# Fitting a minibinder to a bacterial response regulatory domain

An arginine stands out on this site: it projects from a target helix, beside a hydrophobic patch, and pairs with aspartates on the starting binder. The target is a bacterial response regulatory domain-containing protein, and the binder is an 82-residue miniprotein that lays a helix across the patch.

Target sequence: MPIRILLADDHQLVRQGLKLLLERKGFKVTAEAENGHEAVKLAKELRPDVALIDIAMPLLNGLDAQREIQRLSPKTKTILLTMHTESHYLLEAVRAGAKGVVLKTHASEDLVRAIREASRGGTYMSPEVSRALVQILRRMGFQNDSFGAGPDGL

Starting binder sequence: SLSDEDLLKITVDVKLYDADGNVVDEKRLVRIVDRDDEEEIEYAANILAIELYAVHGDMMDAVKAAGLDPKDYTVKAKRSFN

A model of the two together, with the target as the first chain:
């Protein structure tokens, strides 16, 4: 059974390119949304396995849409698509339960892995995003001593 | 082909402690990587740190949702390599 995907992005050309990529890789794009409200409605109705959500959508942004999708379709795994690694909304996404953050500029390389990891309940970040997030966590004081370290830490 | 000898298992054991030092919640996070792939190891460590941040927040949210004082609770984590 192919993984069923909701694709939510307000840029028609980007959305068409992502759909072609995903279908070529054996995924099924069962729905497309152009804004956050539409994404939430379609996720509730269709209960996709994975929702790919552009963070900068109109009407209801991708972070708020992700929160609503998790509430209304709790088995749907959410992955946020972003142009940037800047950084405070990425931590909010993680805390809100997003299973992935993928840079749109690396979607051809990262997206298949992100979908497969998220469908297994794991977490995927584009490598650049993961490094940026760890740097933010360290600046906030959420660092190696949070691991309850032995004599040396980690 | 990879065998168990070629793999590194990175485990983060997360525990929530009450004020008396009792463990009242716990979770285990696991990643398995190629033992000789430094980039893969670094990436897995980054993901585990990010996942730990989420688990830490979820545990403290559960304390708050139960009407308990978060100041009386502590999250600790221990990372191990096998």
């Amino acid at each position: 059974m192919p993984i069923r995907i909701l694709l939510a992005d307000d840029h028609q050309l980007v959305r068409q390119g992502l759909k072609l990529l995903l279908e070529r890789k054996g995924f099924k794009v069962t729905a497309e949304a152009e804004n956050g409200h539409e994404a939430v409605k379609l996720a509730k109705e269709l209960r996709p396995d994975v929702a790919l959500i552009d963070i900068a959508m109109p009407l209801l942004n991708g972070l708020d849409a992700q929160r609503e999708i998790q509430r209304l379709s709790p088995k749907t795994k959410t992955i946020l698509l972003t142009m940037h690694t800047e950084s405070h909304y990425l931590l909010e996404a993680v805390r809100a339960g997003a299973k992935g953050v993928v840079l749109k500029t690396h979607a051809s390389e990262d997206l298949v892995r992100a979908i497969r990891e998220a469908s297994r309940g794991g977490t995927y970040m584009s490598p650049e995003v993961s490094r940026a997030l760890v740097q933010i966590l360290r600046r906030m004081g959420f660092q190696n001593d949070s691991f309850g370290a032995g004599p040396d830490g980690l | 082909s990879l065998s168990d000898e070629d793999l590194l298992k990175i485990t983060v054991d997360v525990k929530l402690y009450d004020a008396d030092g009792n463990v009242v919640d716990e979770k285990r996070l696991v990643r398995i990587v190629d033992r000789d792939d430094e980039e893969e190891i670094e990436y897995a460590a980054n993901i585990l740190a990010i996942e730990l941040y989420a688990v830490h927040g979820d545990m403290m949210d559960a304390v708050k949702a139960a009407g308990l004082d978060p100041k009386d609770y502590t999250v600790k984590a221990k990372r191990s390599f096998n």

Structures and outcomes here are computed rather than measured, so every verdict on binding is a prediction drawn from a modeled interface. Each step mutates the incumbent, the best design so far, and is compared with it. Mutations always belong to the binder.

## The polar edge around target Thr123

Step 1 is p.Arg31Gln. Arg31, on the binder's second strand, forms a salt bridge with target Glu117 and a hydrogen bond to the backbone of target Thr123. Computed binding stays about level, and the incumbent remains. Gln31 holds no lasting contact, which suggests that the arginine's interactions add little, perhaps because water competes for them.

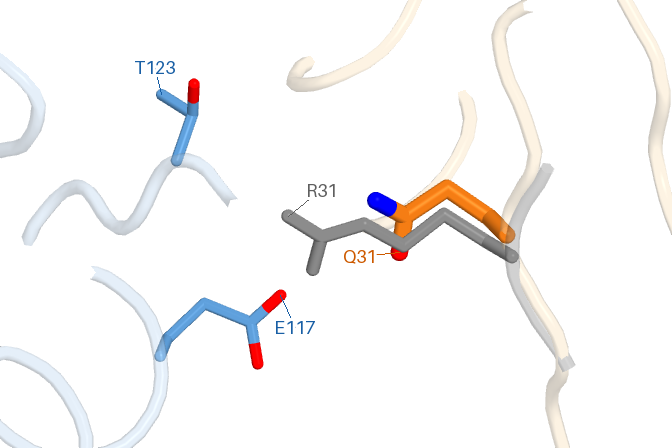
p.Arg31Gln near target Glu117 and Thr123, with the old side chain gray, the new one orange and target residues blue. Throughout, dashed lines are the polar contacts of just the one model drawn; the discussion ignores those that don't recur across predictions.

Step 2 pairs p.Glu51Ile with p.Arg79Met. Helical Glu51 rests against target Thr123 and hydrogen-bonds to it, while Arg79, on the third strand, meets target Leu154. The variant ranks worse. Ile51 still touches Thr123 but cannot hydrogen-bond, Met79 shifts to target Phe147, and binder Ile47 loses Thr123. The missing hydrogen bond is a plausible cause, though either mutation could be responsible.

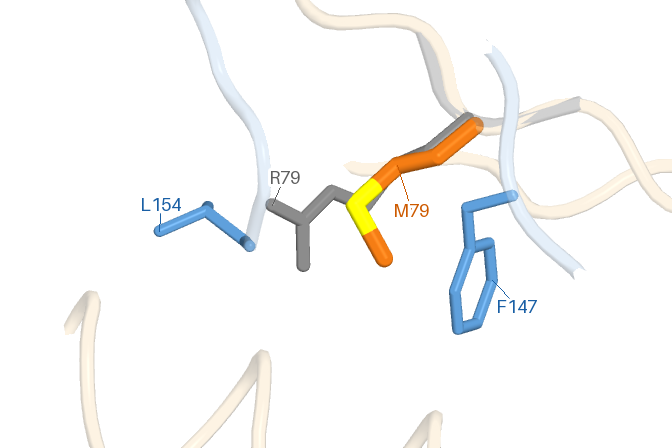
p.Arg79Met with target Phe147 and Leu154.

## The helix and the hydrophobic patch

Step 3, p.Ile50Thr, changes a helix residue nestled among target Val94, Met125, Ser130 and Leu133. Computed binding goes down sharply. Of those partners, Thr50 retains only Leu133. Threonine is branched like isoleucine, but it is smaller and carries a hydroxyl, so it probably underfills this greasy hollow and brings a polar group where one is poorly accommodated.

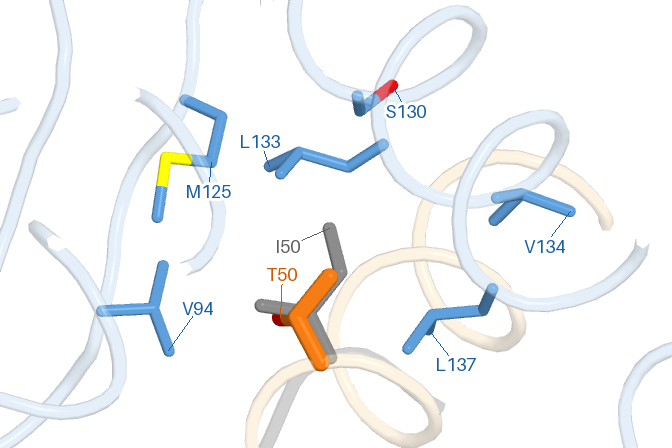
p.Ile50Thr among target Val94, Met125, Ser130, Leu133, Val134 and Leu137.

Step 4 combines p.Tyr43Trp, p.Ala49Arg, p.Leu52Met and p.Tyr53Gln along the helix. Tyr43 lies against target Tyr124, Pro127 and Ser130 and hydrogen-bonds to the Met125 backbone. Ala49 grazes target Val134, Leu137 and Phe142; Leu52 meets target Phe142 and Phe147; and Tyr53 spans target Leu91, Arg95, Leu137 and Phe142. The result is a far poorer predicted binder, with no reliable placement on the target. Losing the broad Tyr53 ring or crowding position 49 could each explain this.

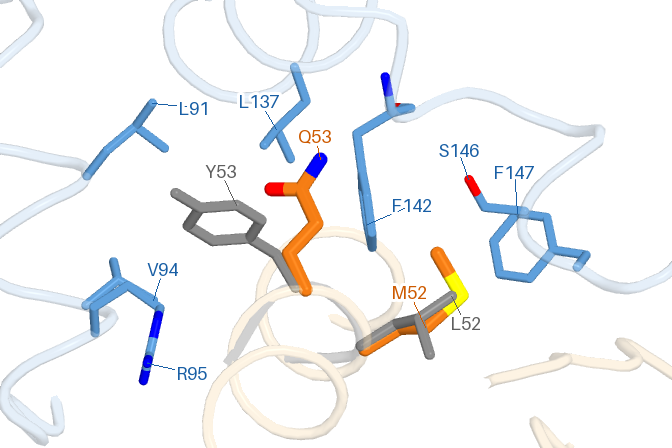
p.Tyr53Gln and p.Leu52Met, laid onto the incumbent's pose, near target Leu91, Arg95, Leu137, Phe142 and Phe147.

Step 5 brings p.Tyr43Phe, p.Ile47Thr, p.Tyr53Ala and p.Ala77Ile. The tyrosines have the partners just described, and Ile47 covers target Thr123 and Met125. Ala77, on the third strand, touches target Phe147 and makes backbone hydrogen bonds with target Ser146 and Gly148. This set ranks far worse, and its bound arrangement is too uncertain to read. As in step 4, Tyr53 is removed, making it a suspect, but Tyr43 also changes both times.

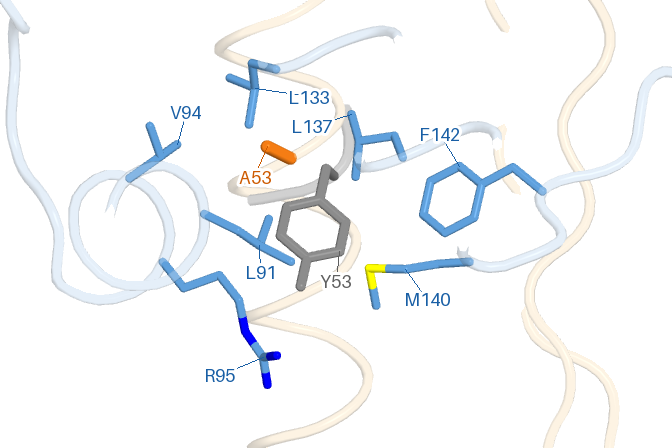
p.Tyr53Ala with target Leu91, Val94, Arg95, Leu137 and Phe142.

In step 6, p.Asn46Pro replaces a helix residue that leans on target Val134. The mutation is predicted to weaken binding greatly, and no trustworthy complex emerges. Proline lacks the backbone hydrogen that helical bonding requires, so it likely distorts the helix carrying most of the interface.

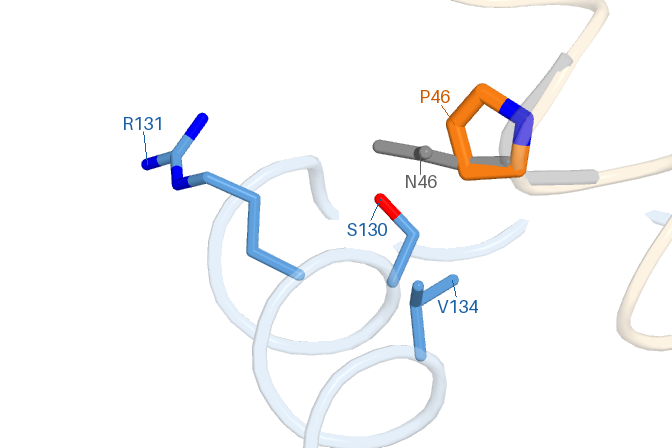
p.Asn46Pro beside target Ser130, Arg131 and Val134.

Step 7 makes p.Ile47Thr alone, at the residue covering target Thr123 and Met125. Computed binding goes down. Thr47 merely brushes target Ser130, and binder Arg31 and Glu51 both lose their hydrogen bonds to Thr123. A new salt bridge from binder Glu42 to target Arg131 does not make up the difference. Isoleucine's bulk seems to seat this edge so that its neighbors can bond.

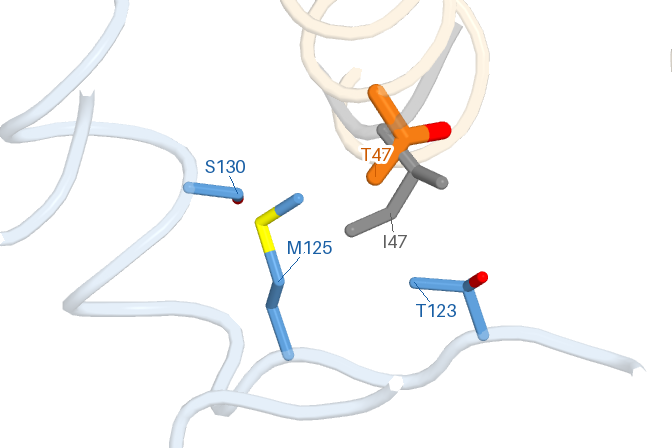
p.Ile47Thr with target Thr123, Met125 and Ser130.

## The third strand and the periphery

Step 8 exchanges basic residues through p.Lys76Arg and p.Arg79Lys. Lys76 skims target Ser146, and Arg79 meets target Leu154. Predicted binding is essentially unchanged, so the starting design is still the incumbent. Arg76 lightly touches target Phe147 and Lys79 keeps Leu154, as might be expected when charge and long carbon chains are preserved.

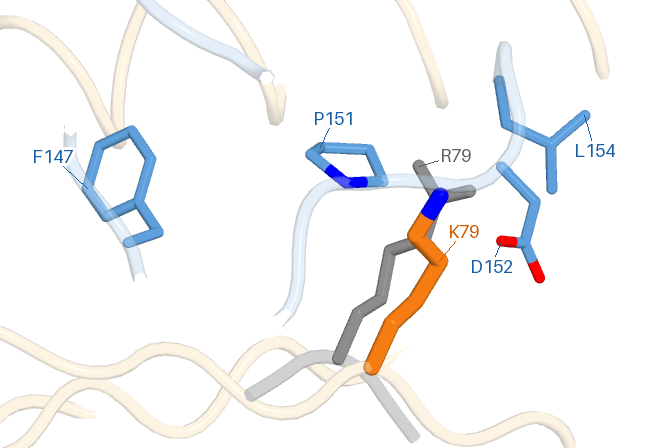
p.Arg79Lys near target Phe147, Pro151, Asp152 and Leu154.

Step 9 introduces p.Ala66Lys at a helix position with no persistent partner on the target. The design ranks better and becomes the incumbent. Lys66 also stays clear of the target, while contact with target Phe147 passes from binder Ala77 to Arg79. These contacts do not explain the gain; an indirect effect on the binder's charge or fold is possible.

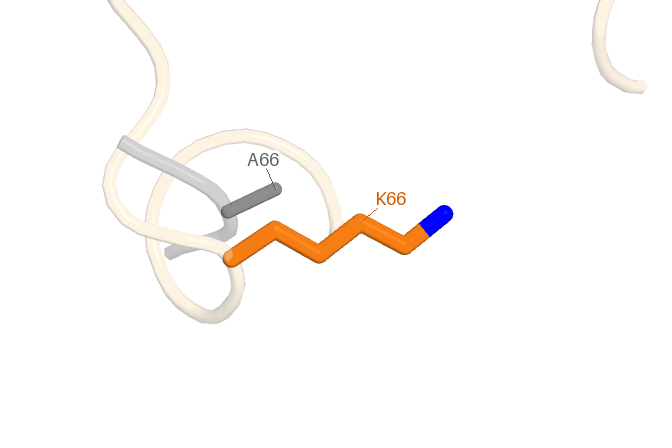
p.Ala66Lys, with no target residue close enough to draw.

## Along the helix face

Step 10 combines p.Asn46Gln, p.Ile50Val, p.Leu52Met and p.Ala54Pro. Asn46 now meets target Ser130 and Val134, Ile50 fills its hollow, Leu52 touches target Phe142 and Phe147, and Ala54 grazes target Val94. Together they are predicted to weaken binding. Gln46 gains a hydrogen bond to Ser130 and Pro54 presses on Val94, but Val50 loses target Met125 and Ser130, and Met52 loses Phe142. A smaller residue at 50 and a helical proline are both plausible costs, echoing steps 3 and 6.

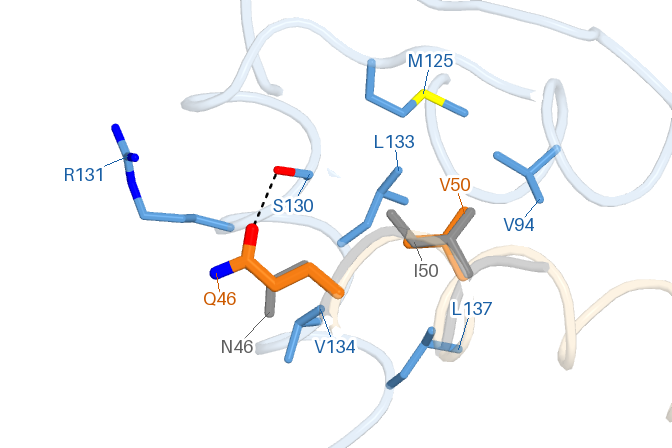
p.Ile50Val and p.Asn46Gln among target Val94, Met125, Ser130, Leu133 and Val134.

Step 11 joins p.Tyr43Asn and p.Leu52Gln. Tyr43 bonds to the backbone of target Met125 and lies against target Pro127 and Ser130; Leu52 sits against target Phe142 and Phe147. Computed binding goes up, and both mutations are carried forward. Asn43 preserves the Met125 bond and Pro127 contact while adding a hydrogen bond to Ser130, whereas Gln52 only skims Phe142. Elsewhere, binder Glu42 pairs with target Arg131, Ile47 reaches target Tyr124, and Tyr53 reaches target Met140. A compact amide may let the helix settle more snugly, although the credit cannot be divided between the mutations.

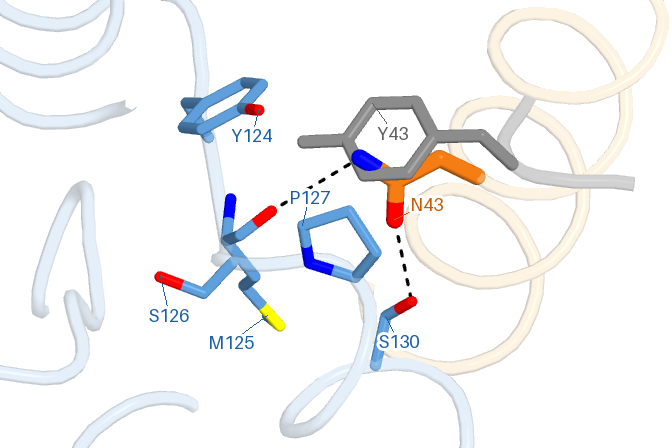
p.Tyr43Asn with target Tyr124, Met125, Ser126, Pro127 and Ser130.

## The target's tail and the interface margins

Step 12 makes p.Gln52Arg and p.Arg79Lys. Gln52 has only its light contact with target Phe142, and Arg79 now brushes target Ser146 and Ala149. The variant ranks about level, and neither mutation is kept. Arg52 lies against Phe142 and hydrogen-bonds to target Asn144, while Lys79 reaches target Leu154. Extra contacts with this probably flexible tail appear to be worth little.

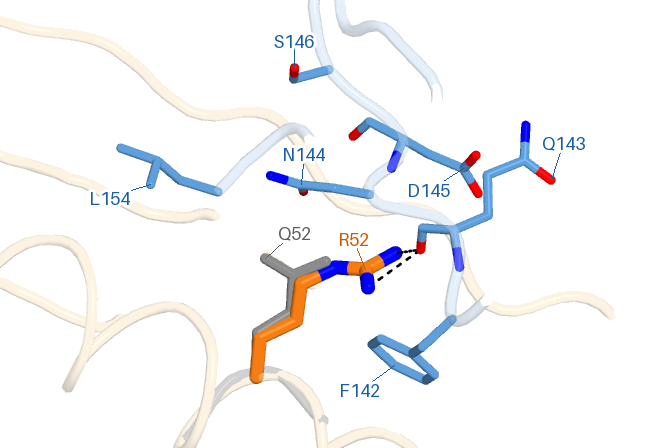
p.Gln52Arg near target Phe142, Gln143, Asn144, Asp145 and Ser146.

Step 13, p.Asp36Phe, alters a loop residue that does not engage the target. Computed binding holds steady, and the incumbent stays. Phe36 finds no partner either, so its ring presumably has nothing to contribute to the interface.

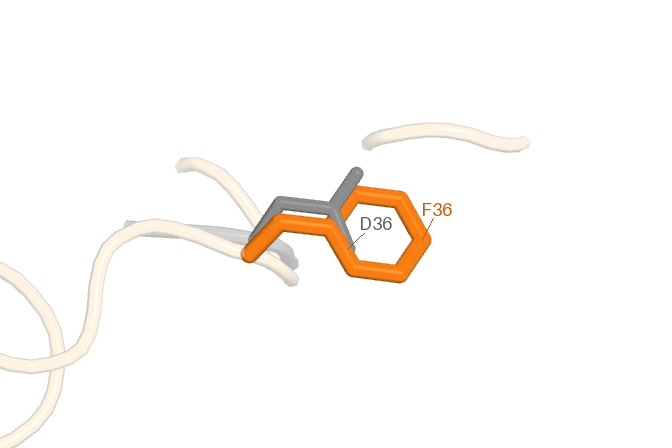
p.Asp36Phe, with no target residue within drawing range.

In step 14, p.Glu51Leu accompanies p.Arg79Leu. Glu51 hydrogen-bonds to target Thr123, and Arg79 lightly touches target Ser146 and Ala149. The pair yields a poorer predicted binder. Leu51 keeps only nonpolar contact with Thr123, Leu79 meets target Phe147, and the salt bridge from binder Glu42 to target Arg131 disappears. This resembles step 2, but both steps remove two charges together, so the importance of Glu51 remains an inference.

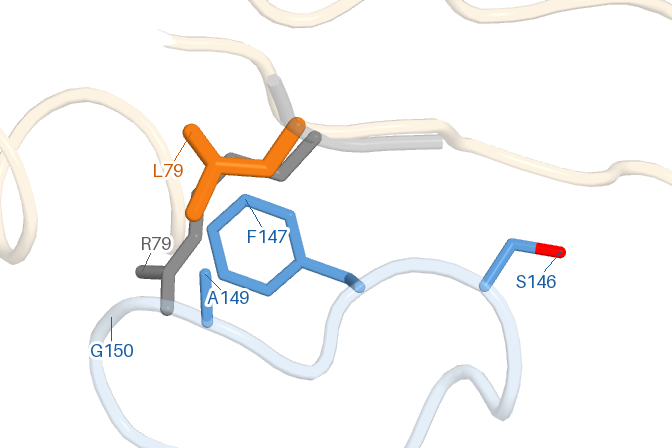
p.Arg79Leu near target Ser146, Phe147, Ala149 and Gly150.

Step 15 couples p.Asn46Gln with p.Ala77Lys. Asn46 rests on target Ser130 and Val134, while Ala77 by now has no regular partner. Computed binding goes down steeply. Gln46 hydrogen-bonds to Ser130 and also reaches target Arg131, Lys77 meets target Phe142, and binder Glu42 loses its salt bridge to Arg131. The contacts hardly explain so large a fall, though either longer side chain might disturb the fit.

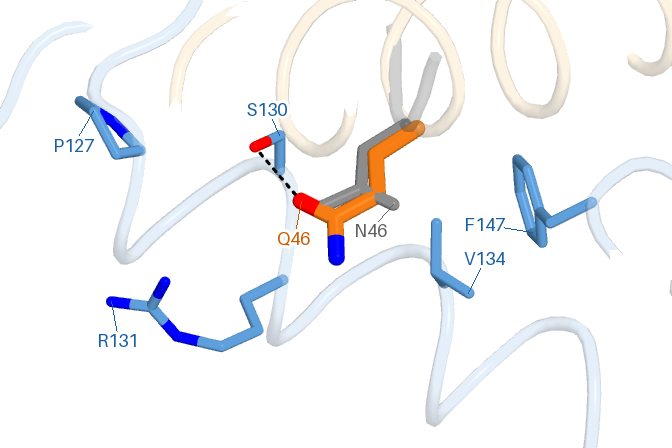
p.Asn46Gln with target Pro127, Ser130, Arg131 and Val134.

Step 16 is p.Ser80Thr, at a third-strand position without a stable target contact. It makes no appreciable difference to predicted binding and is not retained. Thr80 remains unengaged, so the added methyl group likely has nothing to press against.

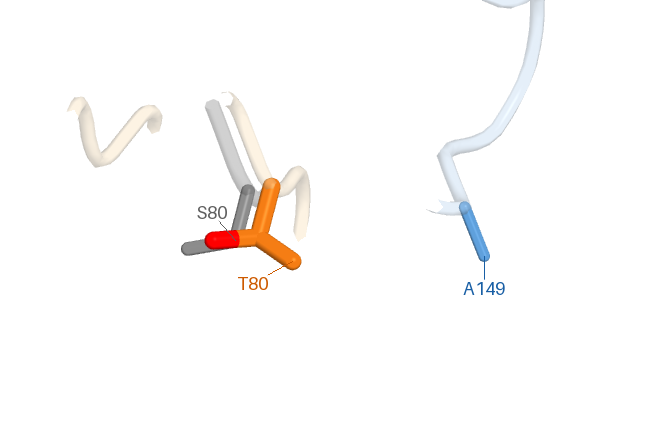
p.Ser80Thr near target Ala149.

Step 17 combines p.Ser3Pro, p.Arg31Gln, p.Glu38Pro and p.Ala45Val. Of the old residues, only Arg31 holds on to the target, through the Thr123 backbone; Ser3 lies in a loop, and Glu38 and Ala45 lie in the helix. The combination is predicted to strengthen binding and becomes the incumbent. Gln31 keeps the backbone bond, Val45 gains target Leu154, and neither proline engages the target. The salt bridge from binder Glu42 to target Arg131 is lost. The new hydrophobic contact may help, as may stiffening by proline, which a helix tolerates best near its start, but neither effect is isolated.

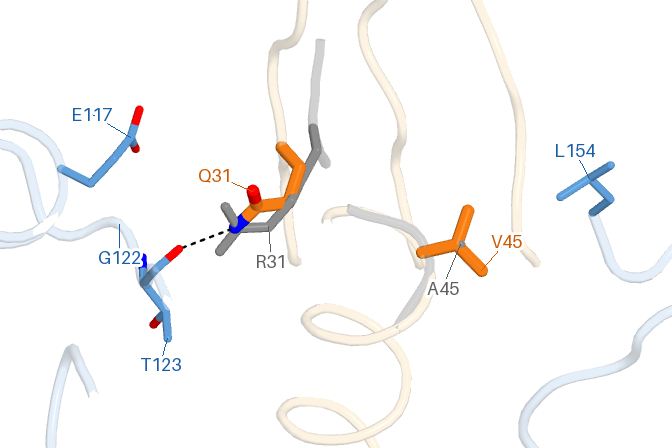
p.Arg31Gln and p.Ala45Val with target Glu117, Gly122, Thr123 and Leu154.

## The whole interface

The step 17 design is the overall best, ranking far better than the start, with a confidently modeled interface. It carries p.Ser3Pro, p.Arg31Gln, p.Glu38Pro, p.Tyr43Asn, p.Ala45Val, p.Leu52Gln and p.Ala66Lys.

Final binder sequence: SLPDEDLLKITVDVKLYDADGNVVDEKRLVQIVDRDDPEEIENAVNILAIEQYAVHGDMMDAVKAKGLDPKDYTVKAKRSFN

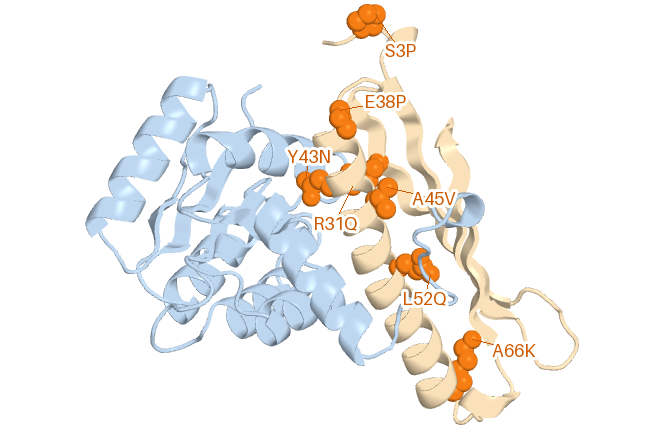
The final complex, with the target pale blue, the binder pale orange and side chains that differ from the start as orange spheres.

The predictions favor an unbroken binder helix with full-sized hydrophobic residues at its center. Ile50 fills the hollow formed by target Val94, Met125 and Leu133, and Ile47 covers target Thr123 through Met125. Tyr53 spreads its ring from target Leu91 and Arg95 to Phe142, though it is never mutated alone.

Around that core, the favored binder is polar: Asn43 bonds to target Met125 and Ser130, Asn46 rests on target Ser130 and Val134, and Glu51 bonds to target Thr123. Binder Asp61 and Glu40 pair with target Arg95 and Arg113 respectively, but their value is untested. Position 31 accepts arginine or glutamine, and position 52 can be polar.

The predictions argue against threonine at 47 or 50 and proline at 46. Less certainly, they disfavor removing the ring at 53, lengthening 46, or making 51 and 79 hydrophobic together. Extra contacts with the target's tail do not by themselves assure better predicted binding.